The target was ribosome-binding factor A from Rikenellaceae: METTRQQKIAKQIQRDMAEIFQKEGAEIVRGVLVTVTAVRVSPDFSYAKIYVSVFPFEQNAAVMATLEQHNWFLRRALGQRIRNQLKTVPEIQFFLDDSLEYIEQIDRAMHREE

The starting nanobody, numbered sequentially along its chain, was: EVQLVESGGGLVQPGGSLRLSCAASGFTFSRSNMGWFRQAPGQEREFVALISSSGKFTDYSDSARGRFTISRDNAKNTVYLQMNSLKPEDTGVYFCAAGGKFSSRNERYYEYWGQGTQVTVSS

Predicted structure:
Amino acid sequence: METTRQQKIAKQIQRDMAEIFQKEGAEIVRGVLVTVTAVRVSPDFSYAKIYVSVFPFEQNAAVMATLEQHNWFLRRALGQRIRNQLKTVPEIQFFLDDSLEYIEQIDRAMHREE
Amino acid sequence: EVQLVESGGGLVQPGGSLRLSCAASGFTFSRSNMGWFRQAPGQEREFVALISSSGKFTDYSDSARGRFTISRDNAKNTVYLQMNSLKPEDTGVYFCAAGGKFSSRNERYYEYWGQGTQVTVSS
């Protein structure tokens, strides 16, 4: 279970990453919707796991590969926003959150019976 | 030709431990994310753990978190799963998976798979 400080920093990273995608990441996430659905930080704040969903779902693999390809740029942009709160900027890694795609597949199957 | 060969499975009593190994060849191991999945009879294959290519980032299913540890040795092209506090519900065939370009719990993003090693937890 995360501490209160881990939760607060994770929420700030979530907001900062969403802003980075909107304002600085247009070339990276062009033509798709990327949503930061959760962030988890390590107890020592040395790394952060950034969970994202992608729409349309057909773009999952391409977008996720592109995010990791630009990891250094995205980490630097995050660092400029959080440098006053952490001694060092955490290393980041993106994880695909496909829970929304799974829910849609279940909805389609259930509605097909109706 | 890519090969993933799991070993270390066996029969163990509840509360026991096992260490699974997966020897990899035929691809650039240090650039690949690696995962462990398991399948009980009559059940769908489910995610257990993953580790990033650098070894720095890991993720676990809820049932594995706190009991299992994934690790890798890039010099030996091997990924490990240390399983502690084993329960009967951990019984199944454990598969090593490779080839993902990004971290995901979804098996469809792993290109290469081993044949599996049987883990049986029974009193």

Every structure and outcome described here was computed, and none was measured.

The first trial, S52R in the binder's CDR2, was predicted to strengthen binding. Serine had only grazed target Q93, whereas arginine lay against it, hydrogen-bonded to it and formed a salt bridge with target E68. The added reach and charge presumably outweighed the loss of a hydrogen bond from binder S103 to the same glutamine. This variant became the reference, the design on which further substitutions were made and judged.

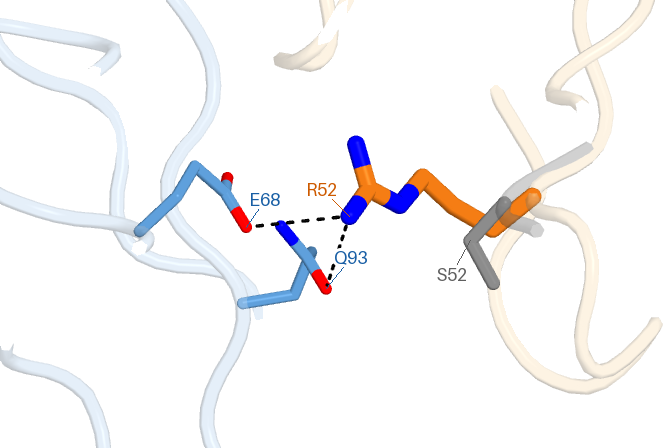
S52R is shown with the old side chain in gray, the new one in orange and target E68 and Q93 in blue. Here and below, any dashes link polar atoms that lie close in one sampled model; a bond that most other predictions lack is treated as absent in the text.

In CDR3, S103M was computed to be favorable and was carried forward. Methionine kept serine's contact with target F95 and the backbone hydrogen bond to target L96, and added packing against target Q93. A longer, nonpolar side chain probably covered this strand more fully.

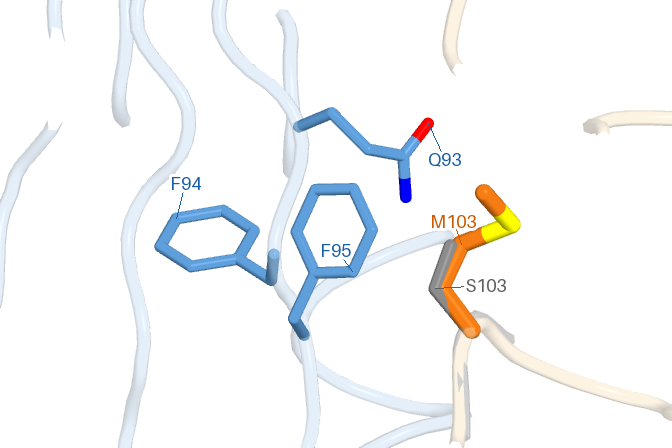
S103M is shown with target Q93, F94 and F95.

With F102Y, at the neighboring CDR3 position, computed binding went down sharply. Phenylalanine had rested against target A61, M64 and L96, and the tyrosine variant could not be placed reliably on the target. The added hydroxyl may have been poorly suited to this nonpolar patch between helix and strand.

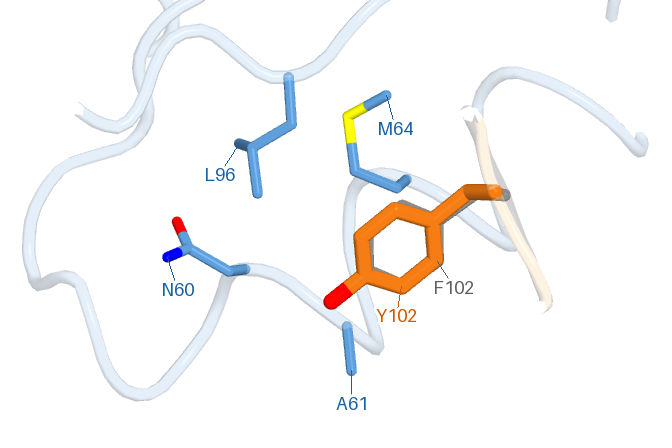
F102Y is shown with target N60, A61, M64 and L96.

The combination of L50I and K56N in CDR2 with S104T in CDR3 was predicted to boost binding and became the reference. Isoleucine met target F95 more fully than leucine had, and binder F57 also gained contact with that ring. N56 replaced lysine's packing and salt bridge at target E91 with a hydrogen bond, while T104 made less contact with target L96 than serine had. Better nonpolar packing may have offset these losses, but no substitution was tested alone.

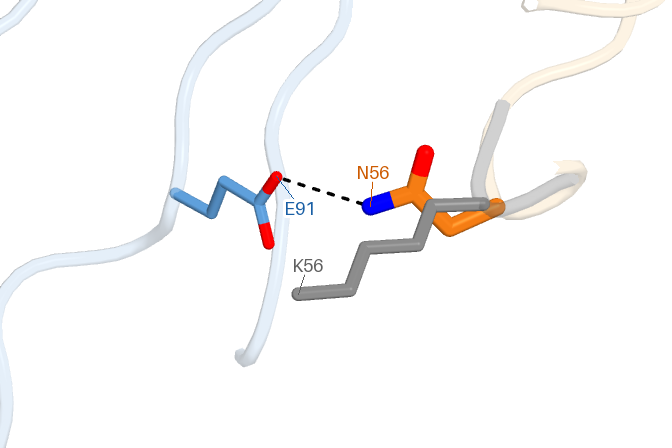
K56N is shown with target E91.

Together, T58D in CDR2 and F102E and Y109R in CDR3 were computed to be strongly unfavorable. In the reference, the T58 backbone hydrogen-bonded to target K49, F102 covered the nonpolar patch, and Y109 hydrogen-bonded to target N60 while leaning on target L96. The variant had no dependable binding geometry. Replacing aromatic rings with charges near nonpolar surface was plausibly costly, although the individual effects could not be separated.

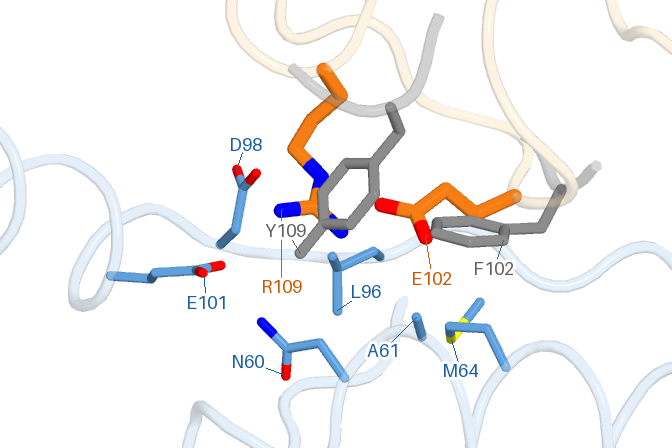
F102E and Y109R are shown with target N60, A61, M64, L96, D98 and E101.

Pairing F57Y in CDR2 with R108Y in CDR3 was predicted to weaken binding greatly. F57 had lain across target Y47, K49, E91, Q93 and F95, and R108 had formed a salt bridge with target E101. A neutral tyrosine could not preserve that charge pair, but the modelled complex was too uncertain to reveal what either new residue did.

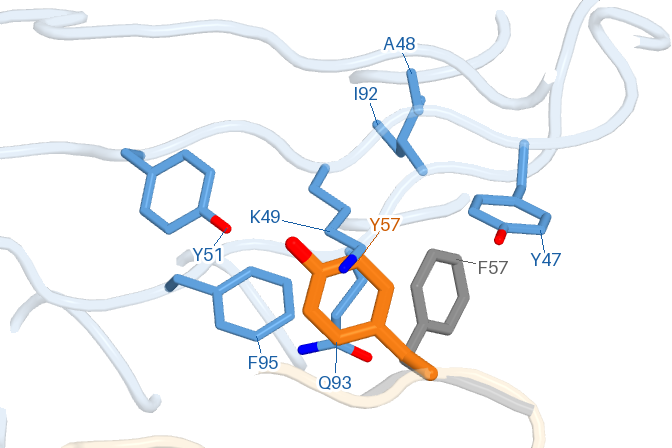
F57Y, laid onto the reference pose, is shown with target Y47, K49, Y51, Q93 and F95.

On its own, F57Y was predicted to diminish binding severely. Again no reliable arrangement emerged, so the added hydroxyl sufficed for a large loss even with binder R108 intact. The ring's seat on the target strands may have offered too little room, or no partner, for a polar group.

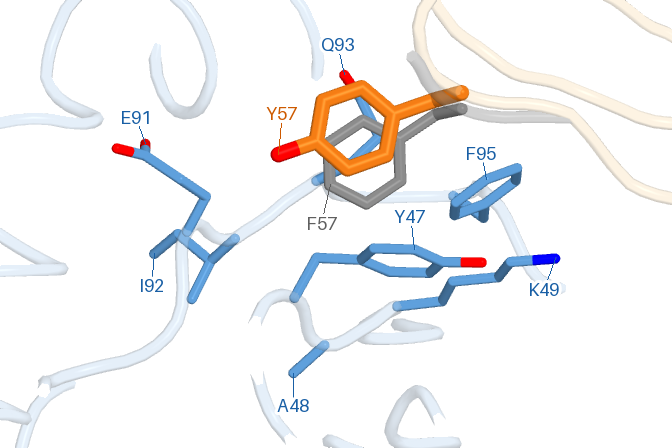
F57Y is shown with target Y47, K49, E91, I92, Q93 and F95.

Computed binding went up with R52N and N56R in CDR2, and both entered the reference. By this stage the salt bridge of R52 was with target E91. R56 took over that pairing, packed against the glutamate and added a hydrogen bond to target S46, while the shorter N52 preserved a hydrogen bond to target Q93. Elsewhere, binder T104 settled against target L96 and binder F57 lost contact with target F95. The exchange seemed to divide the polar interactions more effectively between the two positions.

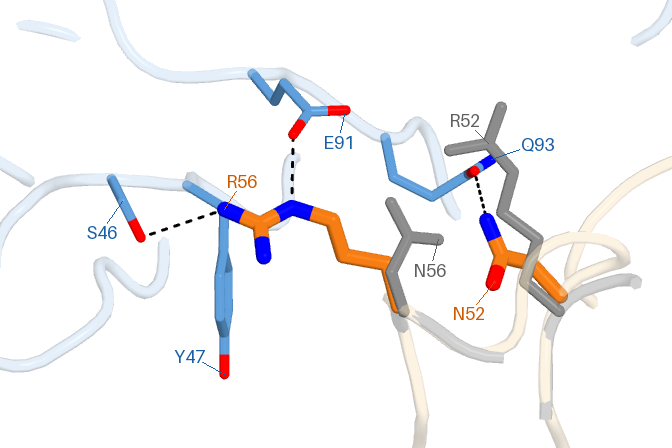
N56R and R52N are shown with target S46, Y47, E91 and Q93.

The CDR3 substitutions G99S, K101G and Y109A were computed to be highly unfavorable. G99 had made no persistent target contact, and K101 had only brushed target E68. Alanine lacked the ring and hydroxyl with which Y109 engaged target L96 and N60, and removing one glycine while adding another may also have altered the loop. Without a trustworthy model of the complex, neither explanation could be confirmed.

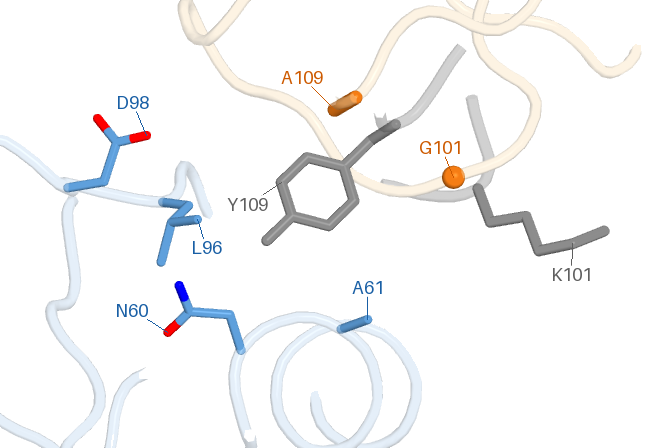
Y109A and K101G are shown with target N60, A61, L96 and D98.

A trial of F102Y with N106G, both in CDR3, was predicted to weaken binding markedly. Here Y102 still lay against target A61, M64 and L96, but glycine gave up asparagine's hydrogen bond to target D98. A new hydrogen bond from binder Y109 to target E101 did not compensate. Since F102Y alone had already been very costly, the share of N106G remained unknown.

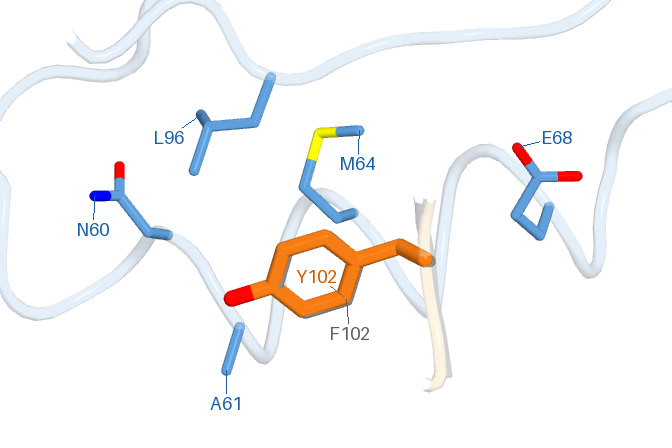
F102Y is shown with target N60, A61, M64, E68 and L96.

When CDR3 received R108Y and Y109H, computed binding went down steeply. Neither new side chain held a lasting contact with the target. The salt bridge to target E101, the hydrogen bond to target N60 and tyrosine's packing against target L96 all disappeared, which probably left this part of the loop unanchored.

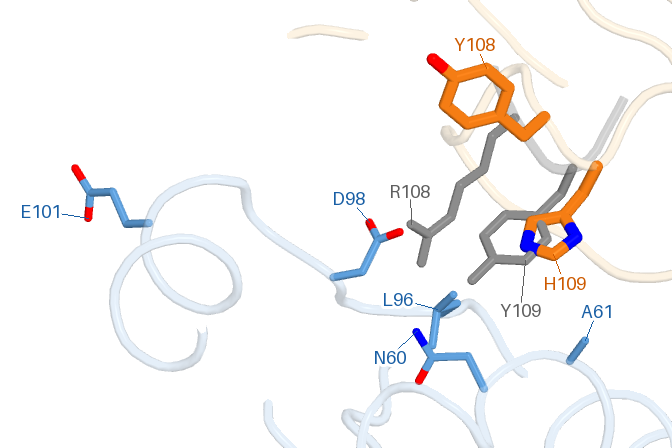
Y109H and R108Y are shown with target N60, A61, L96, D98 and E101.

The single substitution Y109S was predicted to diminish binding. Serine retained a hydroxyl but was apparently too short to reach target N60 or cover target L96. Binder R108 also lost its salt bridge with target E101, suggesting that the tyrosine helped to position its neighbor.

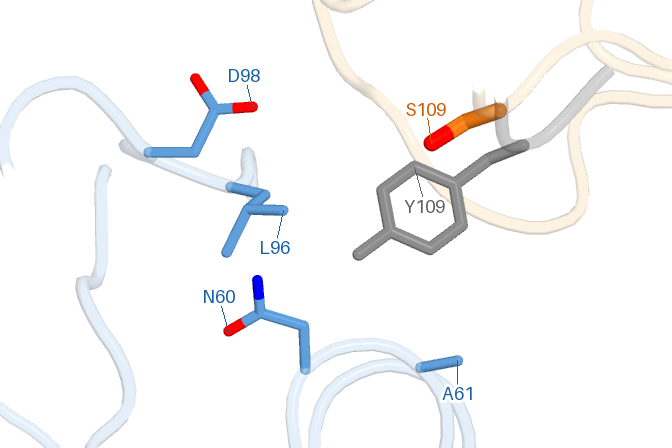
Y109S is shown with target N60, A61, L96 and D98.

M103A in CDR3 was computed to be strongly unfavorable. Alanine kept the backbone hydrogen bond to target L96 and the contact with target F95, but no longer reached target Q93. Binder T104 lost its packing against target L96, although binder N106 gained some against target D98. Side-chain bulk thus appeared to matter even with the backbone pairing intact.

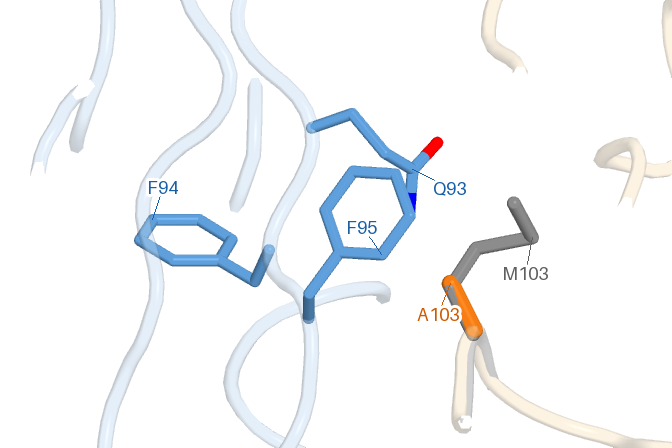
M103A is shown with target Q93, F94 and F95.

Combining F57L in CDR2 with T104I and Y109L in CDR3 was predicted to weaken binding greatly. F57 had spanned target Y47, K49, E91, I92 and Q93, both T104 and Y109 had touched target L96, and Y109 had hydrogen-bonded to target N60. The variant's position on the target was uncertain. Branched aliphatic groups may have been poor replacements for flat rings, though the loss could not be assigned to any one substitution.

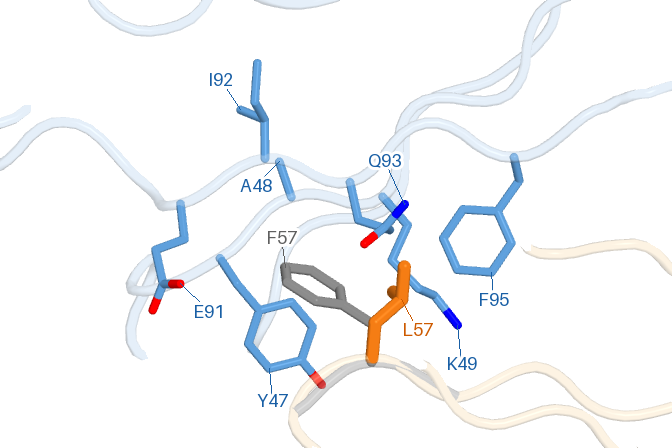
F57L, laid onto the reference pose, is shown with target Y47, K49, E91, I92, Q93 and F95.

With M103L in CDR3, computed binding went down. Leucine reproduced methionine's contacts with target Q93, F95 and L96, so these did not explain the difference. Nearby, however, binder N52 lost its hydrogen bond to target Q93, and binder F57 lost contact with target I92. The branched side chain may have disturbed the fit of CDR2.

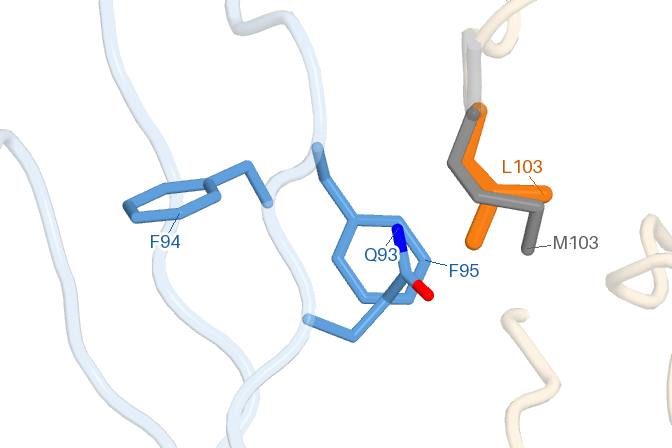
M103L is shown with target Q93, F94 and F95.

T58L in CDR2 together with F102Y in CDR3 was predicted to diminish binding sharply. L58 maintained the backbone hydrogen bond to target K49, and Y102 stayed against target A61, M64 and L96, but binder F57 no longer packed against that lysine. The result agreed with the other F102Y variants and left the effect of T58L unresolved.

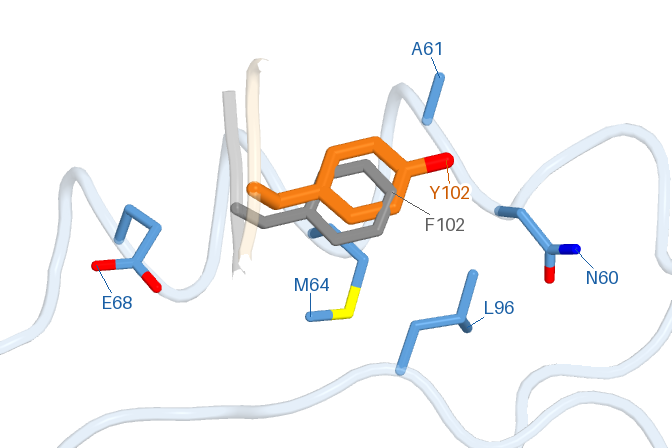
F102Y is shown beside target N60, A61, M64, E68 and L96.

The best design overall carried L50I, S52N, K56R, S103M and S104T. It was predicted to bind far better than the starting nanobody, and its interface was modelled with confidence.

Its sequence was: EVQLVESGGGLVQPGGSLRLSCAASGFTFSRSNMGWFRQAPGQEREFVAIINSSGRFTDYSDSARGRFTISRDNAKNTVYLQMNSLKPEDTGVYFCAAGGKFMTRNERYYEYWGQGTQVTVSS

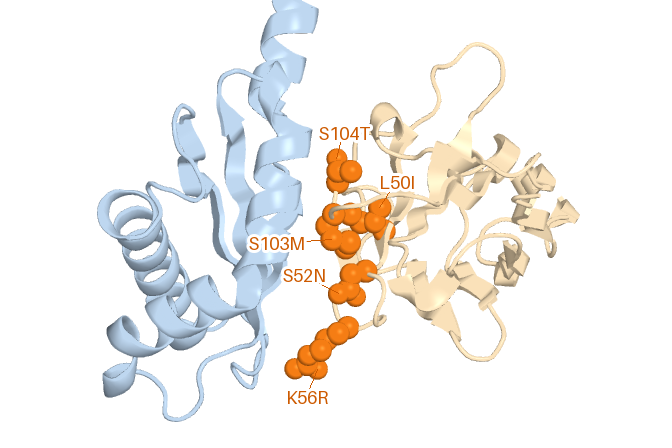
The whole final complex is shown with the target in pale blue, the binder in pale orange and the side chains that differ from the start as orange spheres.

The predictions favored a binder that covered the target's strands and adjoining helix with closely fitting nonpolar side chains. These were phenylalanine at binder position 57, over target Y47, K49 and E91 to Q93; phenylalanine at 102, against target A61, M64 and L96; and a long, unbranched methionine at 103, over target Q93 and F95, with its backbone paired to target L96. Binder Y109 supplied both a ring for target L96 and a hydrogen bond to target N60. Binder I50 and T104 added packing, although they were favored only as part of a combination.

Around this core, the preferred design paired binder R56 with target E91 and S46, binder N52 with target Q93, binder D59 with target Y51, binder N106 with target D98, and binder R108 with target E101. The separate worth of these polar contacts was not established. The clearest things to avoid in the binder, each predicted to be unfavorable on its own, were tyrosine at 57 or 102, a shortened or branched side chain such as alanine or leucine at 103, and serine in place of the tyrosine at 109.